# Side-chain swaps in an antibody Fv against a BolA/IbaG family protein

The surface covered by this antibody Fv is made of helices and their adjoining loops, and it mixes exposed leucines with polar and charged side chains. It belongs to a BolA/IbaG family iron-sulfur metabolism protein from Betaproteobacteria.

Target: MTSNDIKQSIIEKLECEFVEILGEDGAHFEGTIVSSLFEGLNRVKQHQLVFNALGDKMKSDIHALSMKTYTPNEWDQLKT

Starting design: VH: EVKLHQSGAELVNPGASVKISCKAPGYDLTLYFIEWVKQRPGHGLEWIGEILLEGGKTNYNEKFKDKATFTADTSSNTAYMQLSSLTSDDSAVYYCAKFDRDYWGQGTTVTVSS VL: DIELTQSPSSMYASLGERVTITCKASQDIDNYLNWFQQKPGKSPKTLIYHADKLADGVPSRFSGSGSGQDYSLIISSLEFEDMGIYYCLQYYEYPYTFGGGTKLELK

Predicted complex (target, then binder):
């Protein structure tokens, strides 16, 4: 399981403005996910939406995923 | 114009069950949490819980977990709430909603008779 | 459960007046707060989400502010159509809870 495999699994289910997945050991991953679908959701529900997109891959292939979720507006504010 | 549309008013006997539907014609609800809210006259608003239509993830207010059951049918783009073992305390208007938008259903009045 | 206390519970105001309604949370809710308006016989309508973001189609005379435990809904210049009951909601943690409401009537 690679970082790109995780990224593609997220993108297939969720419309995202930005996705970056890092994880060189193939088991522990760090993600940054930006999506307008996070509007009006708390952090717990934003993470649930990402986990729902990963589905069975969270159960079998991914040992740990630490994630940061942002709306596009939050993300734009951090970059400038 | 996109609105949530709920099933019609219910008049039922104590101990019965009702199932309320909620859908948005022409709007895909699949990746959204749909919230369910109870309103009794003069008592304000109570959050019952929510369901994510894709995958069926539910989060319930503990007060309602033995009263309400959420289901979803993604093929018909519809969320459901079933209320069971009805008593007079369950007489209320019930809404479905998406809180960050002007997407509230018109409300479904449930009246539990004698 | 997080308790939301709205103030005032009811009020009268004149056309053109600036109106402020407050919502105090029993703990820090990190701006996870929405404001709704409900007119008699109608469903609630979302005005403000995430403390200060104006929902689509809501007039710009409405605004939200606050942080931590203290939040406000502001109507900069009251119009006749603004009469109704206003509710806050926290969605910081389960169960989500509403404030008791503020009834706004024209003087």
């Amino acid at each position: 399981m690679t970082s790109n495999d995780i990224k593609q699994s997220i993108i297939e289910k969720l419309e995202c403005e930005f996705v970056e997945i890092l994880g060189e050991d193939g088991a522990h991953f760090e993600g940054t996910i930006v999506s307008s679908l996070f509007e009006g959701l708390n952090r717990v529900k934003q993470h649930q939406l990402v986990f729902n997109a990963l589905g069975d891959k969270m159960k079998s292939d991914i040992h740990a995923l630490s994630m940061k979720t942002y709306t596009p507006n939050e993300w734009d504010q951090l970059k400038t | 114009e996109v609105k949530l549309h709920q099933s019609g008013a219910e008049l039922v006997n104590p101990g019965a069950s009702v199932k309320i539907s909620c859908k948005a014609p022409g709007y895909d609800l699949t990746l959204y949490f749909i919230e369910w809210v109870k309103q009794r006259p003069g008592h304000g608003l109570e959050w019952i819980g929510e369901i994510l239509l894709e995958g069926g993830k539910t989060n319930y207010n503990e007060k309602f977990k033995d009263k309400a059951t959420f289901t979803a049918d993604t093929s018909s783009n519809t969320a459901y709430m079933q209320l069971s073992s009805l008593t007079s305390d369950d007489s209320a208007v019930y809404y479905c909603a998406k809180f960050d938008r002007d997407y509230w259903g018109q409300g479904t009045t449930v009246t539990v008779s004698s | 459960d997080i308790e939301l206390t709205q103030s005032p519970s009811s009020m009268y105001a004149s056309l053109g007046e600036r109106v402020t309604i407050t919502c105090k949370a029993s703990q820090d809710i990190d701006n996870y707060l929405n404001w709704f308006q409900q007119k008699p016989g109608k469903s609630p309508k979302t005005l403000i989400y995430h403390a200060d973001k104006l929902a689509d189609g809501v007039p710009s005379r409405f605004s939200g502010s606050g942080s931590g435990q203290d939040y406000s809904l502001i109507i900069s210049s009251l119009e006749f159509e603004d009469m109704g009951i206003y509710y806050c909601l926290q969605y910081y943690e389960y169960p989500y809870t509403f404030g008791g409401g503020t009834k706004l009537e024209l003087k």

All structures here, and every judgment of whether binding rises, falls or holds, are computed rather than measured. Binder residues carry the prefix VH or VL, and residues without one belong to the target. Numbering is sequential along each chain and follows no antibody convention. Each step alters the template, the best design so far, and is compared with it.

## Step 1: VH Y32Q and VL Y92L

VH Y32, in CDR-H1, packs against target L37, while VL Y92, in CDR-L3, only grazes N42. Once both swaps are made, binding is expected to decrease, so the template stays. The variant cannot be placed reliably on the target. Glutamine may cover a leucine less well than a ring does, but this pair cannot separate the two effects.

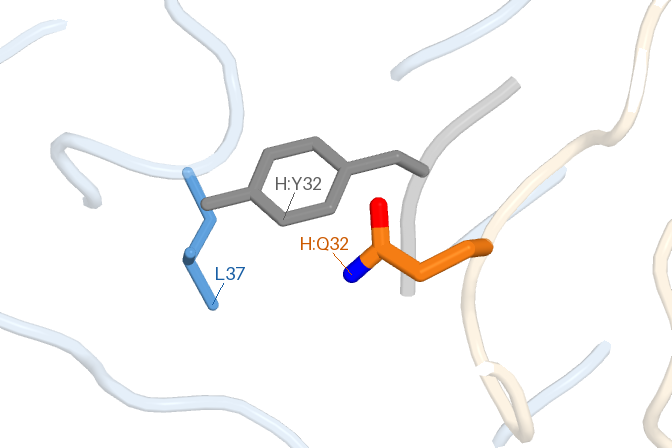
VH Y32Q beside target L37, with the old side chain gray, the new one orange and target residues blue. Throughout, dashed lines are the polar contacts of just the one model drawn; some don't hold up in repeat predictions, and the text doesn't count them.

## Step 2: VH E54I

VH E54, in CDR-H2, forms a salt bridge with K13 and a backbone hydrogen bond to N52. Isoleucine here is expected to weaken the complex greatly, and it is set aside. No dependable pose emerges. One possibility is that the starting interface has too little other support to spare the salt bridge.

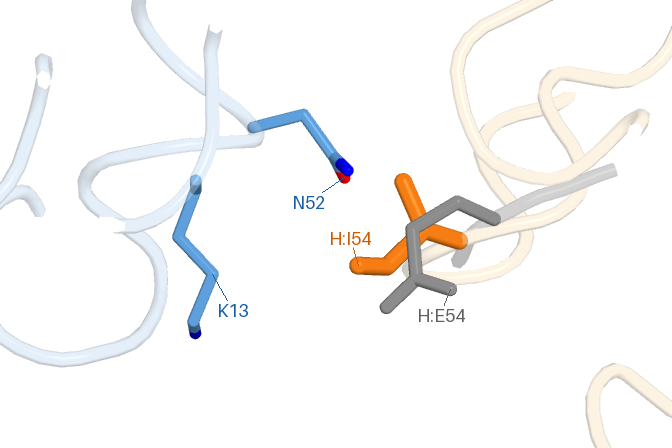
VH E54I with target K13 and N52.

## Step 3: VH Y32F and VL K53F

These swaps remove the hydroxyl from VH Y32, which lies against L37, and replace VL K53, a CDR-L2 residue with no steady target contact. The pair is predicted to weaken binding and is dropped. The binding geometry is uncertain, and either swap could be responsible.

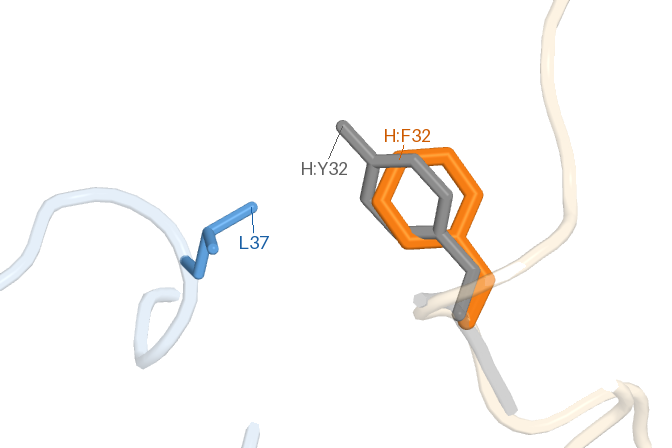
VH Y32F with target L37.

## Step 4: VH F33G and VH G55L

VH F33, in CDR-H1, rests against K45, and VH G55, in CDR-H2, brushes N52. With both swaps, predicted binding goes down, so neither is kept. There is no trustworthy pose to inspect. Removing a ring could leave a gap, and replacing a glycine could strain its loop.

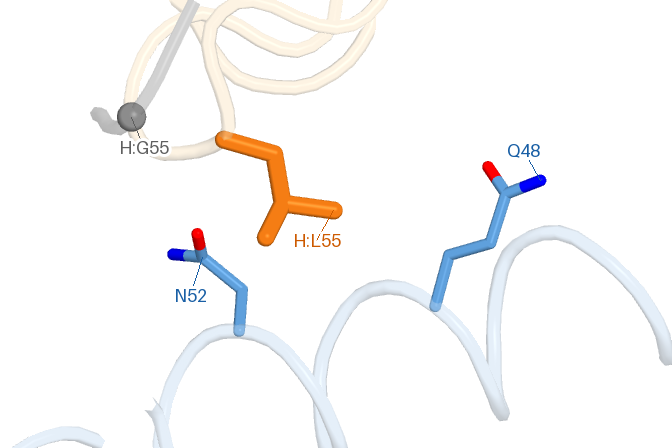
VH G55L with target Q48 and N52, the variant laid onto the earlier design's pose.

## Step 5: VH F33L

Here the ring that VH F33 sets against K45 gives way to a smaller, branched hydrocarbon. In the model this strongly disfavors complex formation, and the template stands. The pose is again unresolved, but hydrophobicity alone seems insufficient. A flat aromatic face may suit the long lysine side chain better than either leucine or glycine.

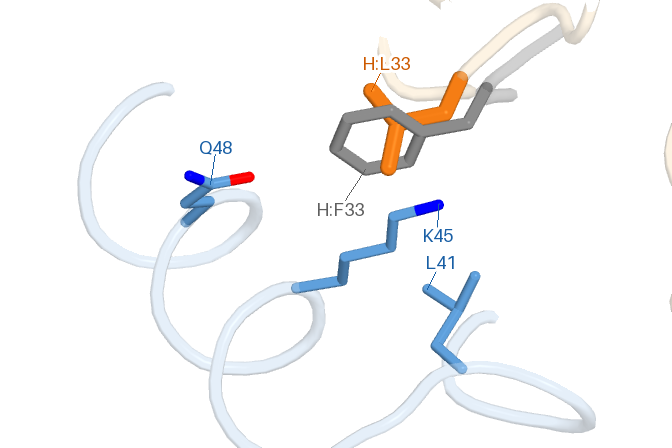
VH F33L with target L41, K45 and Q48.

## Step 6: VH K57F and VH F99N

VH K57, in CDR-H2, hardly reaches Q48, and VH F99, in CDR-H3, has no consistent partner on the target. The result for this pair is a predicted gain in binding, and the variant becomes the template.

VH F57 now packs against Q48, and VH N99 against L41. A rigid ring may offer glutamine a better surface than a mobile lysine does, while the smaller asparagine may let CDR-H3 settle closer. The credit belongs to the pair, since neither swap is made alone.

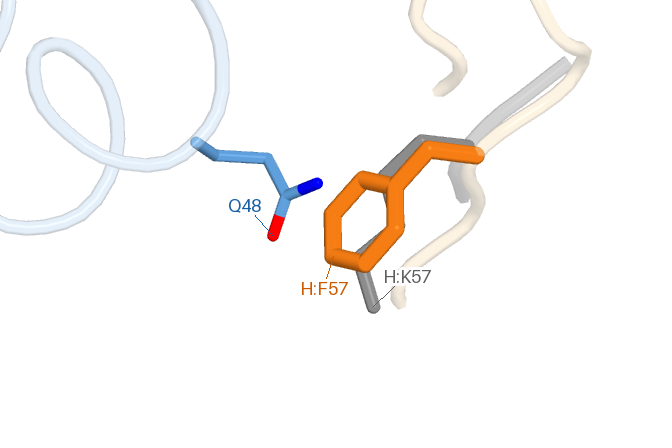
VH K57F with target Q48.

## Step 7: VL Y49R

The framework residue VL Y49 lies against E39 and hydrogen-bonds to it. With arginine in its place, binding is expected to decrease, so tyrosine stays.

VL R49 keeps the packing and forms a salt bridge with E39. Nearby, VH N99 and VH R101 gain hydrogen bonds to the backbone of E39 and G40, respectively, and VL Y91 meets G40. However, VH E35 loses its salt bridge to K45, VH E50 stops packing on K45, and VH L52 leaves N52. The binder appears to shift toward the target's loop at the expense of its hold on the helix.

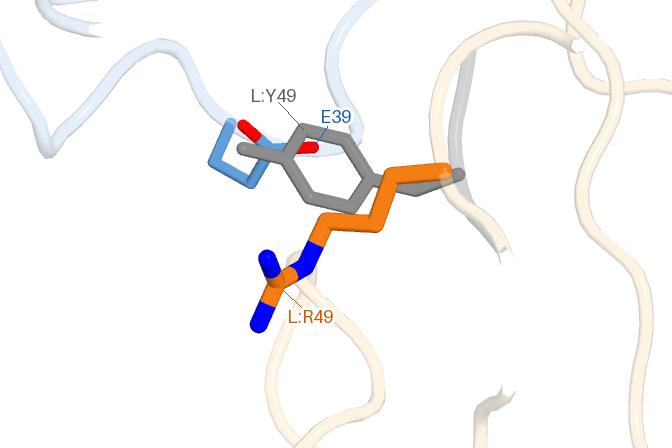
VL Y49R with target E39, the old binder laid onto the new pose.

## Step 8: VH E54I

In the current template, VH E54 still pairs with K13 and makes its backbone hydrogen bond to N52. This time isoleucine is expected to strengthen the complex, and it is carried forward.

The salt bridge disappears, but the backbone bond survives and VH L52 gains packing against Q48. The only difference from step 2 is the presence of VH F57 and VH N99. Their added contacts may make the salt bridge dispensable, freeing CDR-H2 to sit better on the helix. The value of a swap can thus depend on the rest of the design.

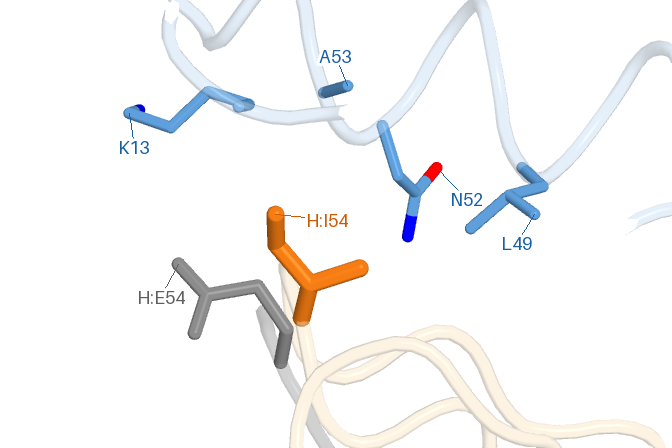
VH E54I with target K13, L49, N52 and A53.

## Step 9: VL Y92L

VL Y92, which only skims N42, is now swapped by itself. Binding is predicted to stay about the same, and the template is retained. Leucine is just as peripheral as tyrosine. VL Y91 loses packing on N42 and VL Y96 on K45, apparently at little net cost.

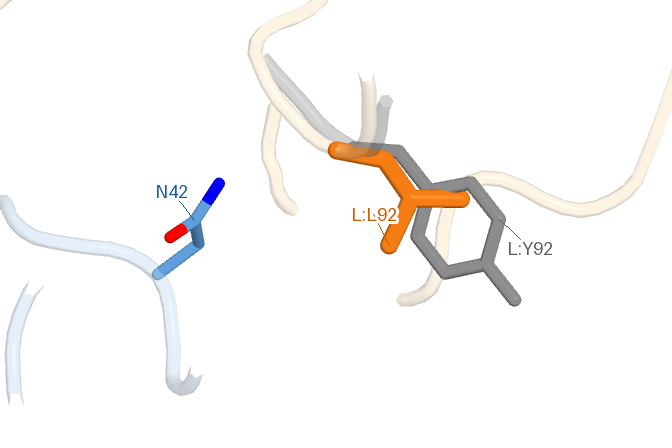
VL Y92L with target N42.

## Step 10: VH G55S

VH G55 has only a glancing contact with N52. With serine there, predicted binding drops sharply, and glycine is kept.

Serine makes no closer contact. Although VL Y96 gains a hydrogen bond to K45, the bonds from VH I54 to N52 and from VL Y49 to E39 are lost, as is the packing of VH L52 on Q48. Glycine allows backbone angles that other residues resist, so it probably preserves the shape of CDR-H2. That reading also fits step 4.

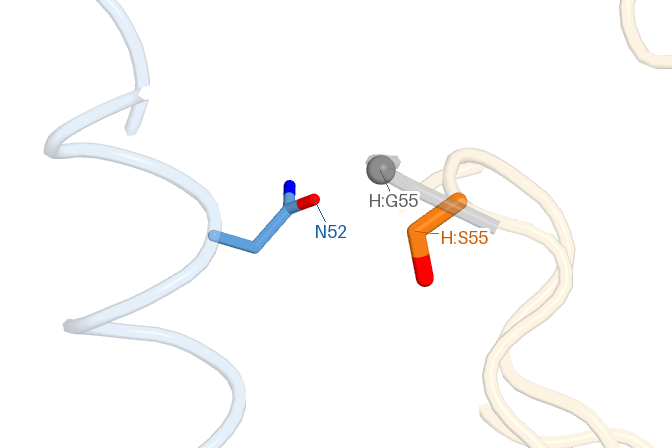
VH G55S with target N52.

## Step 11: VH L31N and VL Y92L

VH L31, in CDR-H1, packs against both L14 and L37, while VL Y92 sits at the fringe of N42. Together the swaps disfavor complex formation in the model and are discarded.

VH N31 keeps L14 and hydrogen-bonds to the backbone of K13, but gives up L37. VH L52 parts from Q48, and the two VL packing losses of step 9 recur. Because VL Y92L alone is roughly neutral on this template, VH L31N is the likelier cause. A polar amide is probably a poor partner for two leucines.

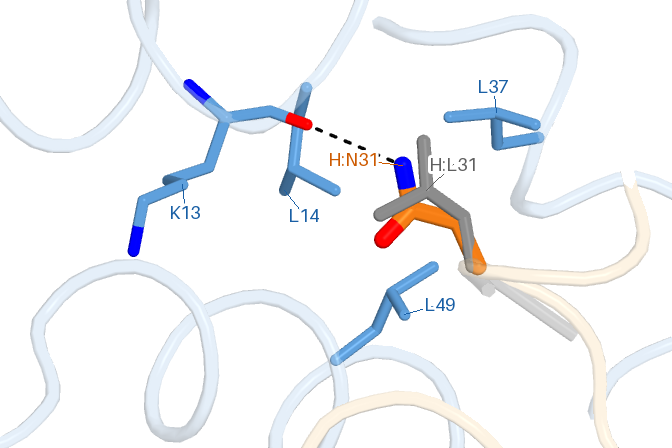
VH L31N with target K13, L14, L37 and L49.

## Step 12: VL Y94S

VL Y94, in CDR-L3, makes only marginal contact with K45. Serine gives a predicted gain in binding, and this variant becomes the template. VL S94 has no steady contact with the target, so the contacts do not explain the improvement.

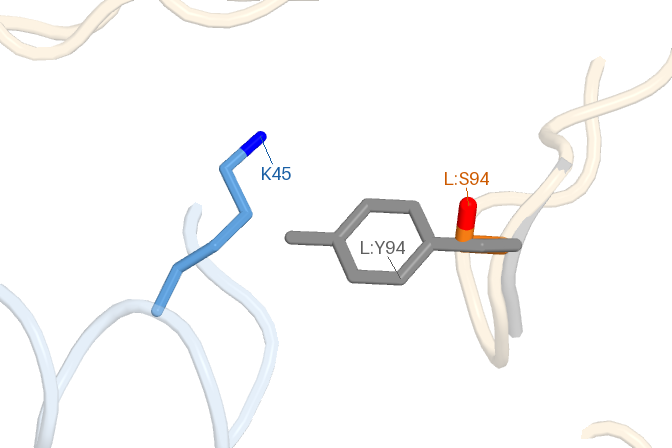
VL Y94S with target K45.

## Step 13: VH Y32Q

VH Y32 still lies against L37 and is now swapped alone. Once glutamine is introduced, binding is expected to decrease, and the template stays. VH Q32 scarcely reaches L37, which suggests that the leucine needs the broad face of a ring. Step 3, with its second swap, leaves open whether phenylalanine would serve.

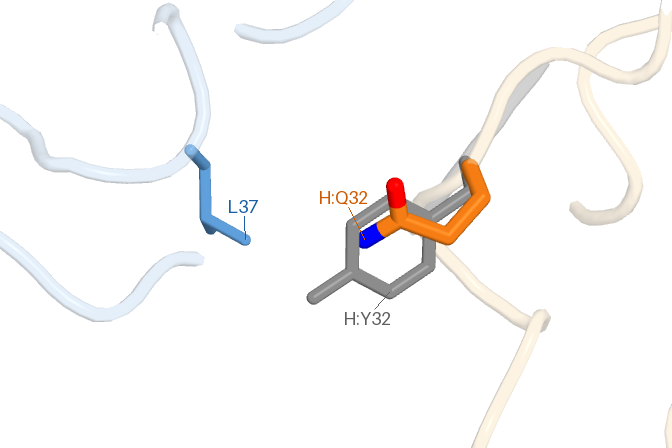
VH Y32Q with target L37.

## Step 14: VH E50Y

VH E50, in CDR-H2, packs against K45 and forms a salt bridge with it. Tyrosine is expected to weaken the complex and is not adopted.

VH Y50 keeps the packing and hydrogen-bonds to Q48, but cannot offset the lysine's charge. VH F33 gains contact with L49 and VH F57 with N52, while VH L31 leaves L14, VH L52 leaves Q48, and VH I54 loses its bond to N52. As in step 7, new contacts do not seem to repay a lost salt bridge to K45 and the accompanying rearrangement.

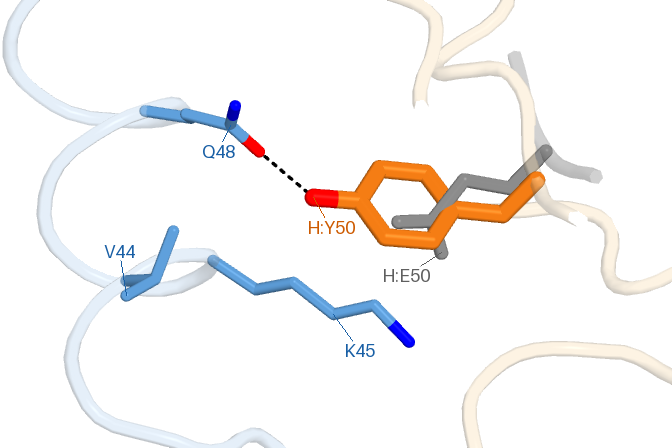
VH E50Y with target V44, K45 and Q48.

## Step 15: VH Y32Q and VH F57K

VH Y32 covers L37, and VH F57, here returned to lysine, covers Q48. The pair is predicted to weaken binding, so both rings stay.

Each new side chain only brushes its target neighbor. VH F33 picks up L49, but VH L31 loses L37 and VH L52 loses Q48. Since VH Y32Q is unfavorable alone, this step cannot establish the separate worth of VH F57.

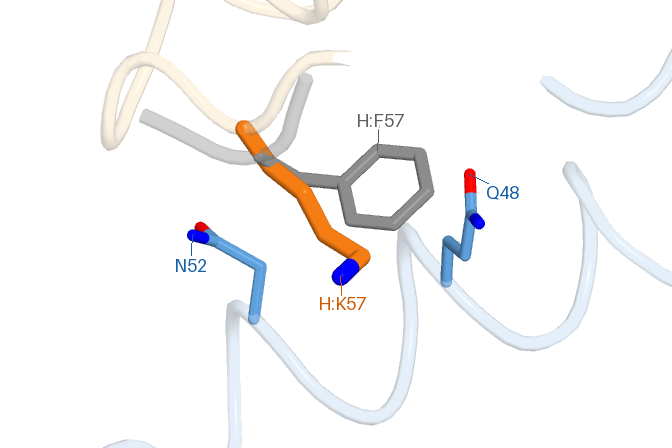
VH F57K with target Q48 and N52.

## Step 16: VH R101E

VH R101, in CDR-H3, lies along E39 and G40. When its charge is reversed, predicted binding goes down, and arginine is retained. VH E101 makes no lasting target contact, plausibly because it is shorter and is repelled by E39.

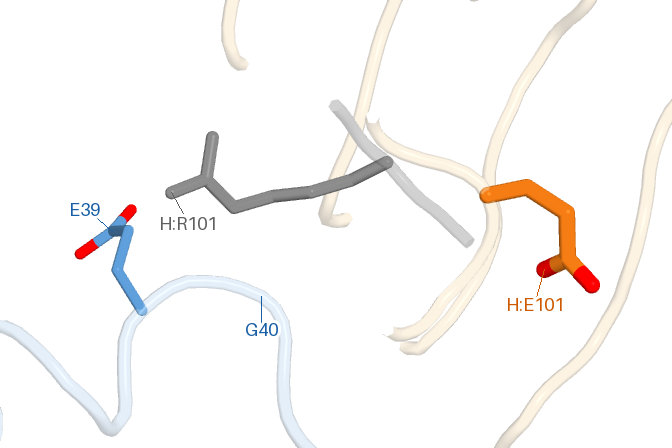
VH R101E with target E39 and G40.

## Step 17: VH L52V

VH L52, in CDR-H2, packs against Q48, L49 and N52. Valine strongly disfavors complex formation in the model, and the template is unchanged.

VH V52 loses Q48 and only just reaches L49 and N52, while VH L31 slips off L14. Valine is one carbon shorter and branches next to the backbone, so it probably cannot fill the space against the helix.

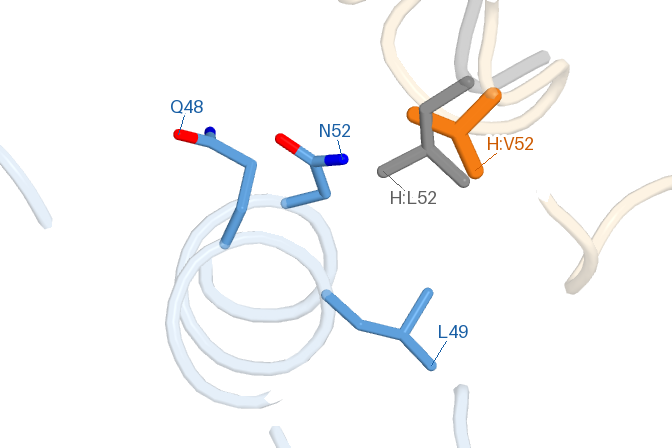
VH L52V with target Q48, L49 and N52.

## The resulting design

The best design is the template from step 12, carrying VH E54I, VH K57F, VH F99N and VL Y94S. It is predicted to bind far better than the starting design, with moderate confidence in the modelled interface.

Final design: VH: EVKLHQSGAELVNPGASVKISCKAPGYDLTLYFIEWVKQRPGHGLEWIGEILLIGGFTNYNEKFKDKATFTADTSSNTAYMQLSSLTSDDSAVYYCAKNDRDYWGQGTTVTVSS VL: DIELTQSPSSMYASLGERVTITCKASQDIDNYLNWFQQKPGKSPKTLIYHADKLADGVPSRFSGSGSGQDYSLIISSLEFEDMGIYYCLQYYESPYTFGGGTKLELK

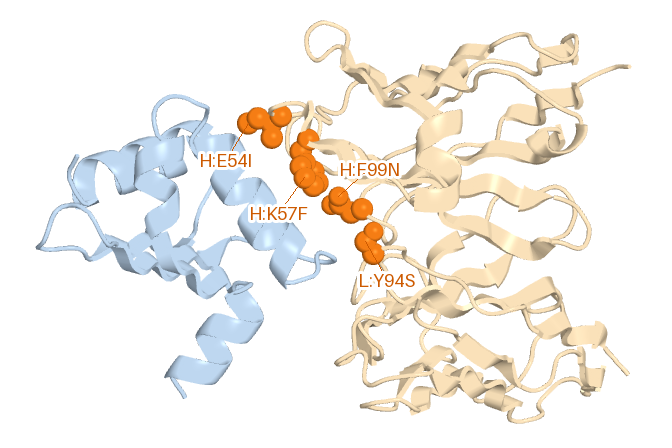
The whole final complex, with the target pale blue, the binder pale orange and side chains that differ from the start as orange spheres.

## What this target wants from a binder

Around K45, the predictions favor acidic partners at VH E35 and VH E50, with the rings of VH F33 and VL Y96 alongside. Further along that helix, Q48, L49 and N52 are best met by a full-length leucine at VH 52, with glycine at VH 55 apparently shaping the loop. VH F57 and VH N99 are favored as a pair, and only in their presence does isoleucine outperform glutamate at VH 54.

L14 and L37 call for nonpolar surface, supplied by VH L31 and the ring of VH Y32. Along the loop from E39 to N42, the favored design uses arginine at VH 101 and tyrosine at VL 49, while tyrosines at VL 32, VL 91 and VL 96 surround N42. At the margin, VL 92 tolerates leucine and VL 94 does better as serine.

The predictions argue against shrinking VH F33 or VH L52, replacing VH G55, setting polar amides against L37, or placing an acid beside E39. They also disfavor gaining a contact elsewhere at the price of a salt bridge to K45.